Engineer: A phenylalanine sits on a strand of our target, aspartate kinase, beside a lysine and near a helix.

The target sequence is: MTGKIAVGGITRKDGLVLVRVLGAKPGQGLAGRALSSLGLKGINIVCVTSFWDEEGLNNISVAVDKRDLDQALGILQEVSENLQARAIKFQKGCSAISIYGPHFSEQPAIAGTIFDATSRVGVDILLISTSFSTVSFVTNEDQADAAVTELHESFRVP

The starting minibinder, 94 residues long, is: GKVEYVAEKTFEIDAKNLREALKKIDRKFFKKYSKLKAISRNAVKIPNPAKGEADYLYNLKVKDDKDKYIVFHDIKKSGNKYSIEEYLLRIKKN

Here is the predicted structure of the unmutated complex.
Amino acid sequence: MTGKIAVGGITRKDGLVLVRVLGAKPGQGLAGRALSSLGLKGINIVCVTSFWDEEGLNNISVAVDKRDLDQALGILQEVSENLQARAIKFQKGCSAISIYGPHFSEQPAIAGTIFDATSRVGVDILLISTSFSTVSFVTNEDQADAAVTELHESFRVP
Amino acid sequence: GKVEYVAEKTFEIDAKNLREALKKIDRKFFKKYSKLKAISRNAVKIPNPAKGEADYLYNLKVKDDKDKYIVFHDIKKSGNKYSIEEYLLRIKKN
Repeated sequence: MTGKIAVGGITRKDGLVLVRVLGAKPGQGLAGRALSSLGLKGINIVCVTSFWDEEGLNNISVAVDKRDLDQALGILQEVSENLQARAIKFQKGCSAISIYGPHFSEQPAIAGTIFDATSRVGVDILLISTSFSTVSFVTNEDQADAAVTELHESFRVP
Repeated sequence: GKVEYVAEKTFEIDAKNLREALKKIDRKFFKKYSKLKAISRNAVKIPNPAKGEADYLYNLKVKDDKDKYIVFHDIKKSGNKYSIEEYLLRIKKN
């Protein structure tokens, strides 16, 4: 199997929860308010993404350690209320899987490889986030073993 | 702010459509928690749900004389059956 993309490593963090704030009007700074409010309370955000849905409303998803759920949910419920978002949702039993590499901005196929690998093993991507050197996604904890195994087959890992 | 878990349960209901399902969920909740009064009711279709994720969310904000609460109903539809995960959480003041 030649042609695999070389990466620096694959890591996994279990014991996460996902919290989403759904349906805020655009231009209200949902992401900034949510991240600032969590940060002021010292809550470590493992993974975050935001997007506009097909109704043009803003949505944010954050993954935090399960030990921070009660505080994160209280904070984000207040943000949701203040911005008149439609709803707030949480999901326990999540894991984050991260793939690292020094050249990820020059490797456009990284995300596609992740989507292909997770699709082959039926793993759900609940959140995906990319940065200069890292691609991270959140999945159900009971699917994480299959995801990690398949990713090790899909990338060249040291 | 912080939340405190008060109650959690899973149940199923039969309904011909979502509107009927929401009425049954609502009636069931307030029959059990008759001292709680609704502040708001929000039902949303979850956008771009992952495989196996709930199809709909029914959030309630409710109160009694002392506290406010948020109620989550994660709803999965399968034909005329709706599976609900319900959480009742007290909102604690700082």

Analyst: Every structure and outcome here is computed, with no binder ever made or assayed. Each step alters the template, meaning the best binder so far.

Engineer: The first step changes asparagine 59 to phenylalanine and tyrosine 87 to valine. On strand 3, Asn59 touches target Ala87 and hydrogen-bonds to the Ile88 backbone. On strand 5, Tyr87 meets that target phenylalanine, Phe90. What happens?

Analyst: Predicted affinity decreases sharply, and no reliable pose emerges. Losing the hydrogen bond or the aromatic contact could be responsible, but their effects cannot be separated.

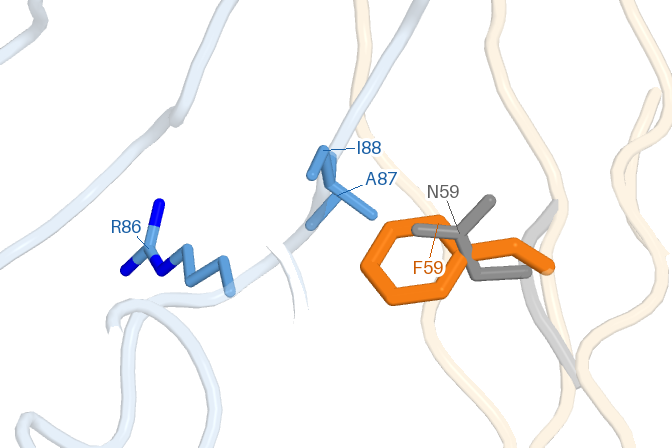
Asparagine 59 to phenylalanine, overlaid on the earlier pose, with the old side chain gray, the new one orange and target Arg86, Ala87 and Ile88 blue. Here and below, any dashes link polar atoms that lie close in one sampled model; the text counts only contacts that most of the models share.

Engineer: What about glycine 1 to lysine with aspartate 74 to glycine? Gly1 grazes the target helix, while Asp74, on strand 4, forms a salt bridge with target Lys89.

Analyst: The pair is predicted to be very damaging, leaving the binder's placement uncertain. Glycine removes a charge and may loosen the strand, though the new lysine could also contribute.

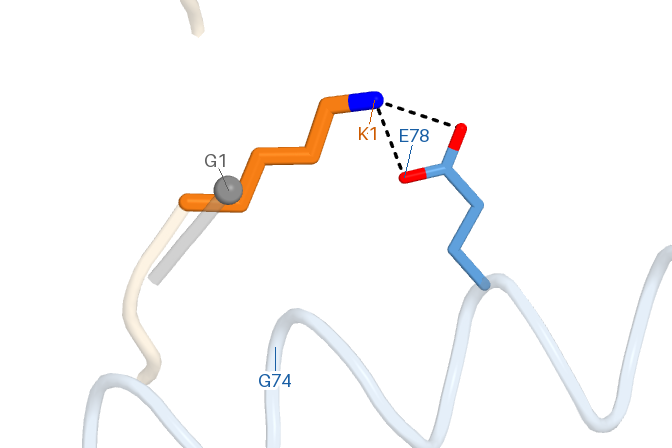
Glycine 1 to lysine, near target Gly74 and Glu78.

Engineer: And valine 3 to alanine? On strand 1, Val3 rests against target Asp70 and Leu73 and shares a backbone hydrogen bond with Asp70.

Analyst: This variant is far less likely to bind, by the model, and has no dependable pose. Alanine can make the same backbone bond, so valine's bulk or strand preference probably matters.

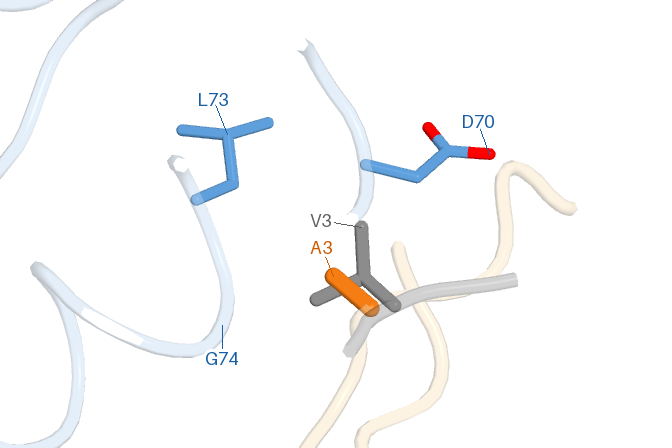
Valine 3 to alanine, beside target Asp70, Leu73 and Gly74.

Engineer: Next come tyrosine 5 to phenylalanine and phenylalanine 72 to leucine. Tyr5, on strand 1, touches target Asp70, Phe90 and Lys92, hydrogen-bonding to the lysine. Phe72, on strand 4, covers target Ile88, Lys89 and Phe90.

Analyst: Predicted affinity increases greatly, and both enter the template. Phe5 meets target Leu69, Asp70, Leu73 and Phe90, while Leu72 keeps only Phe90. Binder Asp74 loses its salt bridge. Shedding the hydroxyl may let the ring settle among the target's leucines, but neither substitution can take sole credit.

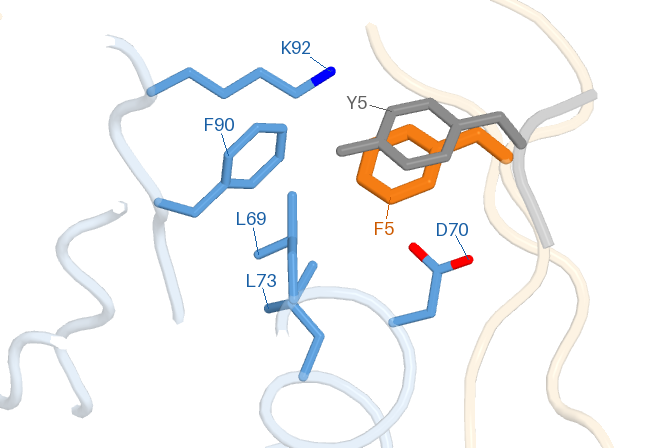
Tyrosine 5 to phenylalanine, among target Leu69, Asp70, Leu73, Phe90 and Lys92.

Engineer: With Leu72 touching only target Phe90, what does leucine 72 to isoleucine do?

Analyst: It is predicted to be advantageous and is kept. Ile72 spans target Ile88, Lys89 and Phe90. Branching at the beta carbon, next to the backbone, suits strands and probably fits this surface better.

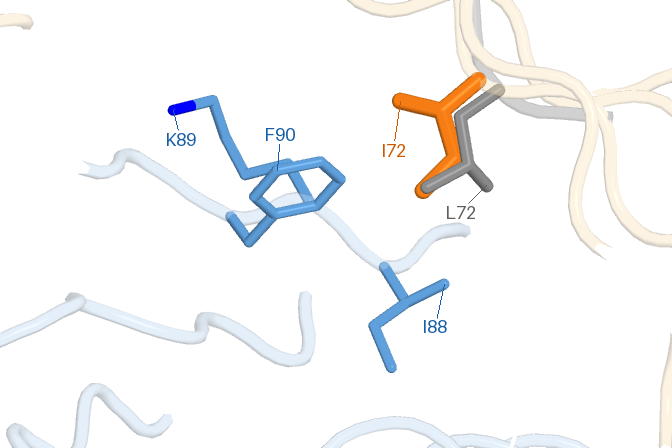
Leucine 72 to isoleucine, against target Ile88, Lys89 and Phe90.

Engineer: How about lysine 61 to isoleucine with leucine 89 to methionine? Lys61, on strand 3, pairs with target Glu81, and Leu89, on strand 5, brushes target Leu73.

Analyst: The result is inferior by the score. Ile61 touches Glu81 without a complementary charge, and Met89 reaches target Phe90. Binder Lys68 takes over the salt bridge, so the contacts give no clear explanation.

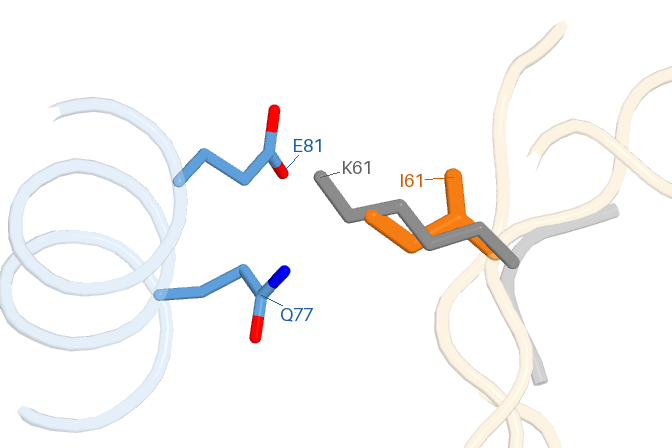
Lysine 61 to isoleucine, near target Gln77 and Glu81.

Engineer: Take phenylalanine 5 to isoleucine. The ring currently contacts target Leu69, Asp70, Leu73 and Phe90.

Analyst: Predicted affinity decreases, so Phe5 stays. Ile5 retains only Phe90, suggesting that a shorter, beta-branched side chain fits poorly between the target's strand and helix.

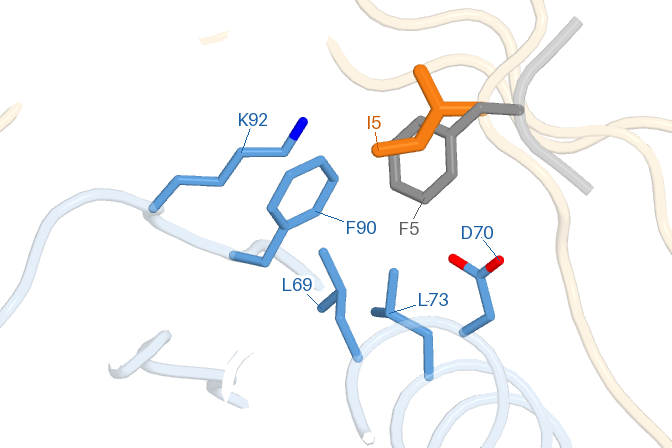
Phenylalanine 5 to isoleucine, with target Leu69, Asp70, Leu73, Phe90 and Lys92.

Engineer: What of leucine 57 to valine? On strand 3, Leu57 lies against target Ala87 and Lys89.

Analyst: This design is more likely to bind, by the model, and becomes the template. Val57 touches only Lys89, which loses its salt bridge to binder Glu53. Those losses do not explain the gain, but valine's preference for strands might.

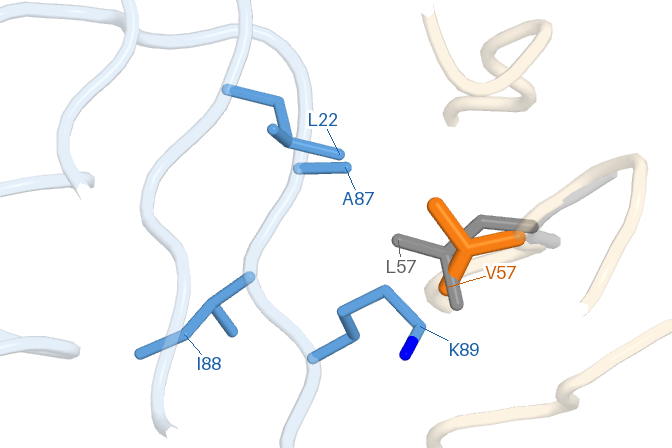
Leucine 57 to valine, near target Leu22, Ala87, Ile88 and Lys89.

Engineer: And phenylalanine 5 to methionine? Phe5 now rests on target Leu69, Asp70 and Phe90.

Analyst: It is predicted to be tolerated, with no real gain, so the template stands. Met5 only skims target Phe90 and Lys92. Salt bridges from binder Glu8 and Lys61 to target Lys92 and Glu81, respectively, may compensate.

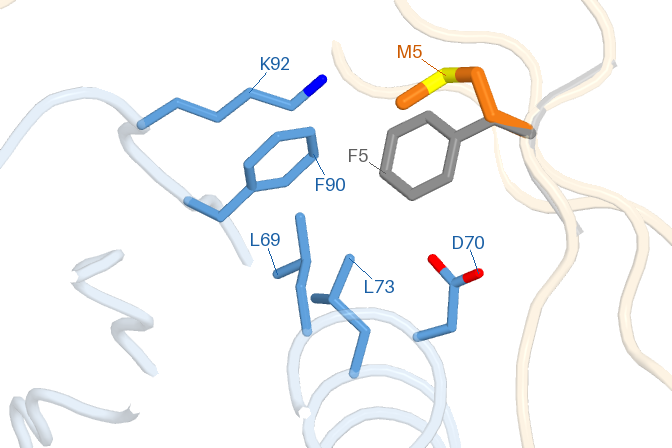
Phenylalanine 5 to methionine, with target Leu69, Asp70, Leu73, Phe90 and Lys92.

Engineer: Suppose phenylalanine 5 to valine accompanies lysine 61 to serine. Phe5 has those same partners, while Lys61 in this template hardly reaches target Gln77 and Glu81.

Analyst: Together they are predicted to be harmful. Neither new residue holds a steady contact, although binder Lys68 pairs with Glu81. Valine may share isoleucine's poor fit at position 5, but serine's part is unresolved.

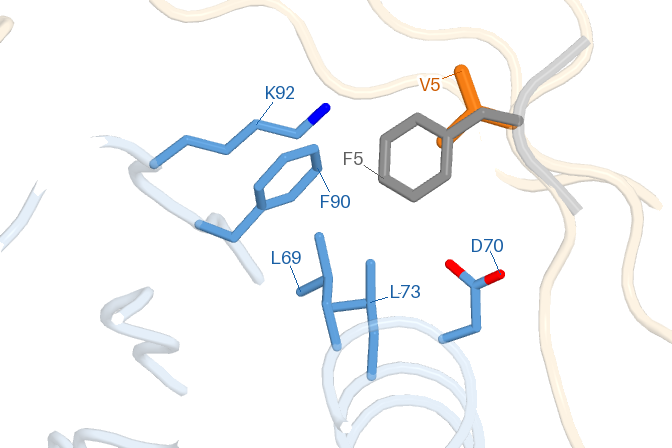
Phenylalanine 5 to valine, with target Leu69, Asp70, Leu73, Phe90 and Lys92.

Engineer: What follows from lysine 61 to arginine plus tyrosine 87 to histidine? Lys61 grazes the target helix, and Tyr87 leans on target Phe90.

Analyst: Predicted affinity is about level, and neither is kept. Arg61 hydrogen-bonds to target Gln77 and forms a salt bridge with Glu81, while His87 still meets Phe90. Binder Ile91 gains Gln77, but binder Val44 loses target Ala87, perhaps offsetting the additions.

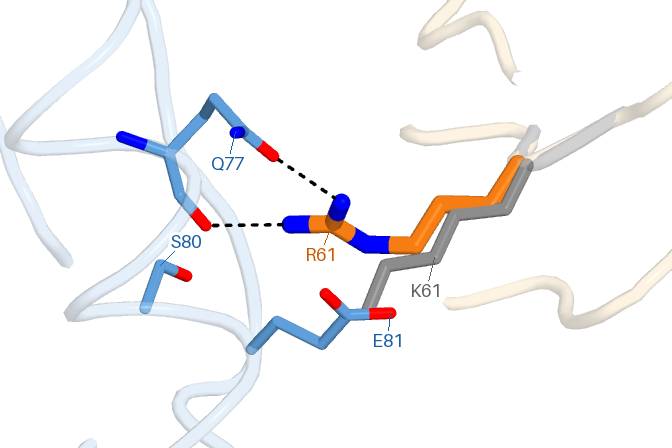
Lysine 61 to arginine, beside target Gln77, Ser80 and Glu81.

Engineer: Consider asparagine 59 to histidine with isoleucine 72 to valine. Asn59 touches target Ala87 and bonds to the Ile88 backbone, and Ile72 spans target Ile88 through Phe90.

Analyst: That design is far inferior by the score. His59 touches Ala87 and Ile88 without the hydrogen bond, Val72 keeps only target Lys89, and binder Val57 loses that lysine. Either substitution could weaken the modelled hold on this strand.

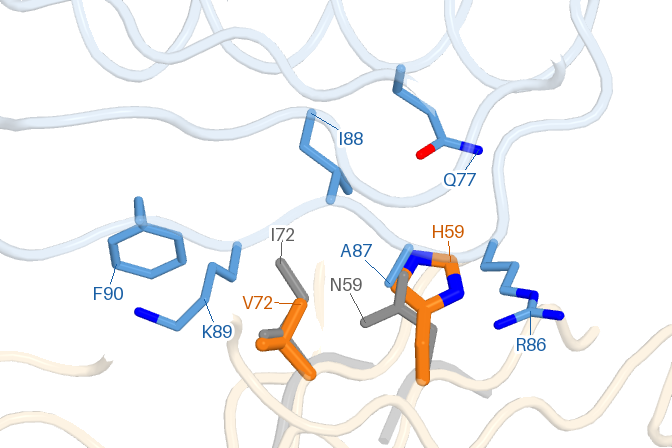
Asparagine 59 to histidine and isoleucine 72 to valine, with target Gln77 and Arg86 through Phe90.

Engineer: What does tyrosine 87 to histidine do alone, at its contact with target Phe90?

Analyst: It is predicted to be harmless but offers no advantage, so Tyr87 remains. His87 preserves the contact, though binder Ile72 slips off target Ile88. Either ring seems adequate here.

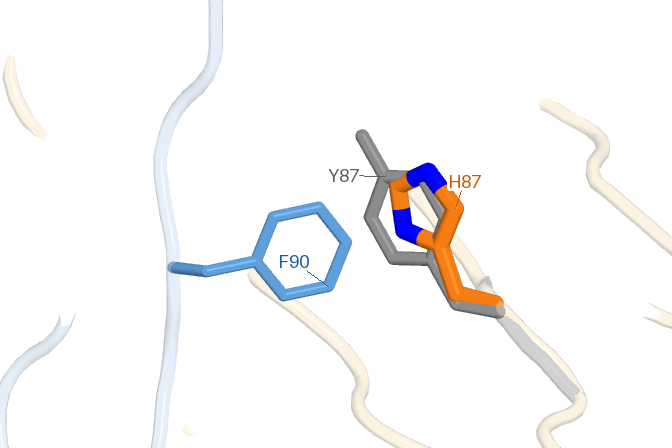
Tyrosine 87 to histidine, against target Phe90.

Engineer: And valine 57 to glutamine, where Val57 touches target Lys89?

Analyst: Predicted affinity decreases steeply, with no trustworthy pose to inspect. Leucine and valine can both lie along a lysine's hydrocarbon stem, which a polar amide may do poorly.

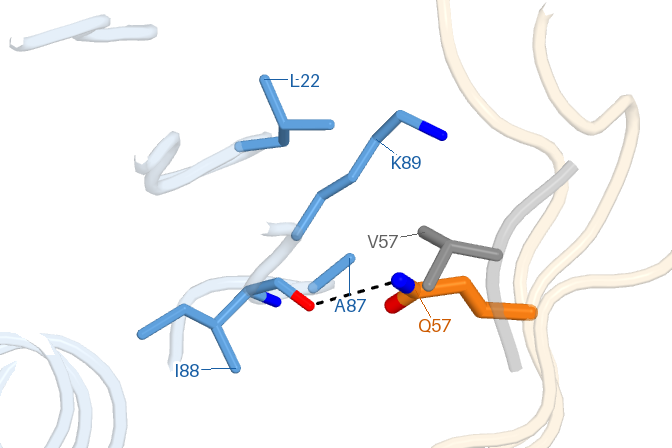
Valine 57 to glutamine, near target Leu22, Ala87, Ile88 and Lys89.

Engineer: How does lysine 61 to arginine fare alone, given the lysine's faint contact with target Gln77 and Glu81?

Analyst: It is about equal by the score, and the template is unchanged. Arg61 again bonds to Gln77's side chain and backbone and pairs with Glu81. Such polar contacts may only repay the cost of displacing water.

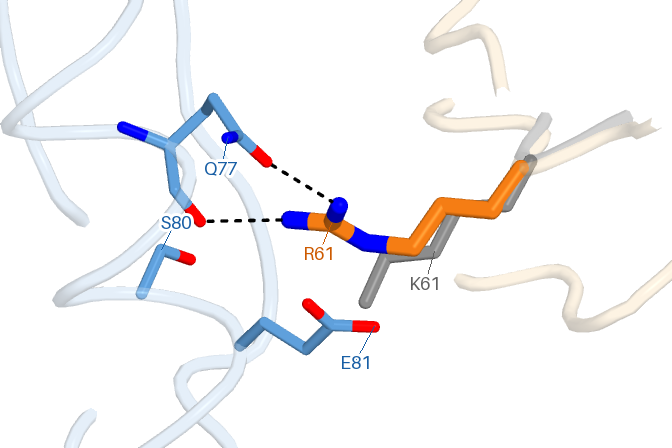
Lysine 61 to arginine alone, beside target Gln77, Ser80 and Glu81.

Engineer: Now take glutamate 53 to alanine with leucine 89 to proline. Glu53, in a loop, forms a salt bridge with target Arg20, and Leu89 sits against target Leu73.

Analyst: The combination is predicted to be very harmful. Neither replacement keeps a stable contact, and binder Lys2 and Val3 lose target Gln71 and Asp70, respectively. Proline lacks a backbone amide hydrogen and may distort the sheet, though the missing salt bridge could matter too.

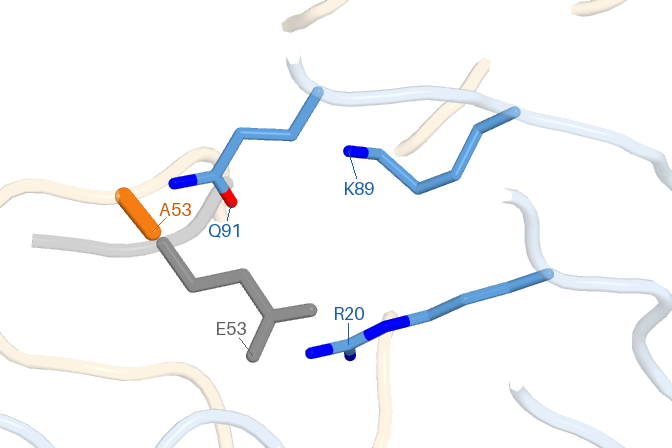
Glutamate 53 to alanine, near target Arg20, Lys89 and Gln91.

Engineer: What about phenylalanine 5 to glutamate and isoleucine 72 to asparagine? Both old residues touch target Phe90, with Phe5 also on the helix and Ile72 on target Ile88 and Lys89.

Analyst: The variant is much less likely to bind, by the model. Glu5 forms a salt bridge with target Lys92, and Asn72 touches only Lys89. Further salt bridges appear, but they apparently cannot replace the nonpolar cover around Phe90.

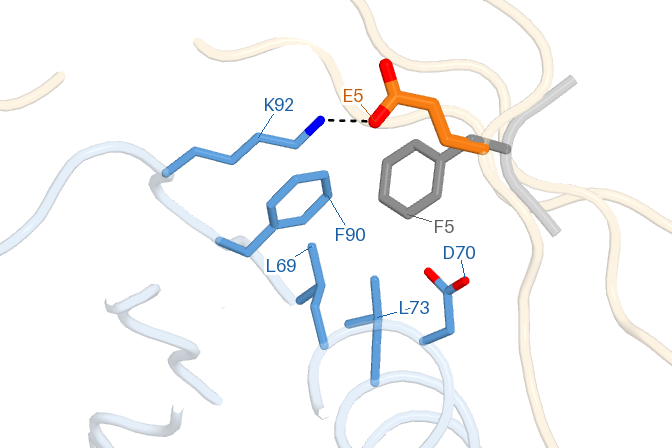
Phenylalanine 5 to glutamate, with target Leu69, Asp70, Leu73, Phe90 and Lys92.

Engineer: And isoleucine 72 to phenylalanine with aspartate 74 to tyrosine? Ile72 covers target Ile88 through Phe90, while Asp74 just brushes target Lys89 and Phe90.

Analyst: This step is predicted to be severely damaging. Phe72 keeps isoleucine's partners and adds target Leu73, while Tyr74 touches Lys89 and hydrogen-bonds to the Phe90 backbone. The contacts do not account for the drop, though two large rings might crowd the strand.

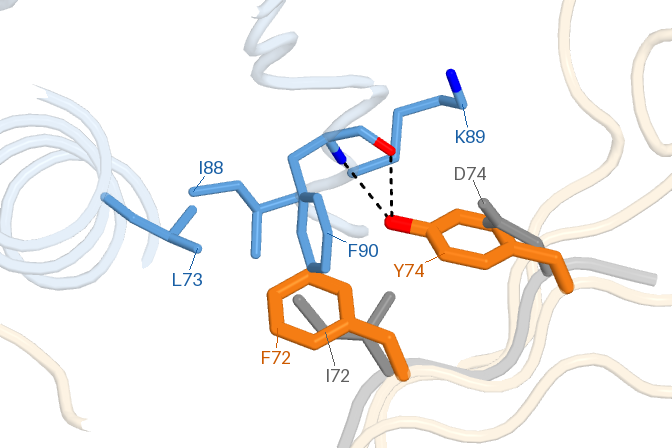
Isoleucine 72 to phenylalanine and aspartate 74 to tyrosine, with target Leu73, Ile88, Lys89 and Phe90.

Engineer: Which design is best overall?

Analyst: It is the template carrying tyrosine 5 to phenylalanine, leucine 57 to valine and phenylalanine 72 to isoleucine, reached by way of leucine. It is far superior to the start by the score, and its interface is predicted with confidence.

Its sequence is: GKVEFVAEKTFEIDAKNLREALKKIDRKFFKKYSKLKAISRNAVKIPNPAKGEADYVYNLKVKDDKDKYIVIHDIKKSGNKYSIEEYLLRIKKN

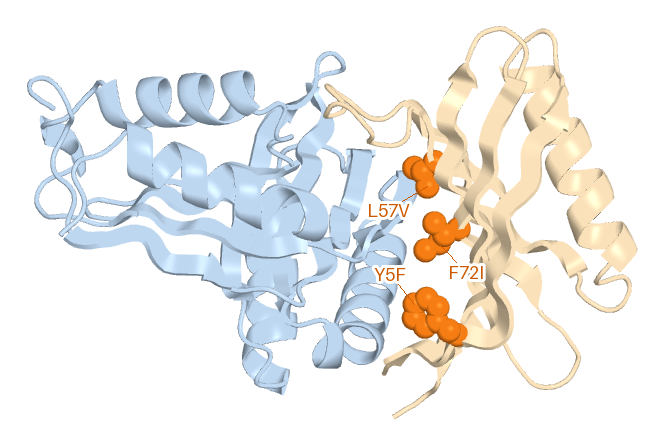
The final complex, with the target pale blue, the binder pale orange and side chains that differ from the start as orange spheres.

Engineer: So what does this target want from a binder?

Analyst: The predictions favor well-fitted nonpolar side chains around target Phe90, along its strand and against the neighboring helix. On the binder, that means valine at 3 for target Asp70 and Leu73, valine at 57 for target Lys89, and isoleucine at 72 across target Ile88 through Phe90. Position 5 suits phenylalanine, with methionine tolerated, and position 87 accepts tyrosine or histidine.

The favored design also keeps binder Asn59 bonded to the target Ile88 backbone, binder Glu53 paired with target Arg20, and binder Leu89 against target Leu73, although no step isolates their contributions.

The predictions argue against alanine at binder position 3, isoleucine at 5 and glutamine at 57. They also disfavor the combinations that put polar residues at 5 and 72, large rings at 72 and 74, or proline in strand 5. Extra contacts, such as those of arginine at 61, do not by themselves increase predicted affinity.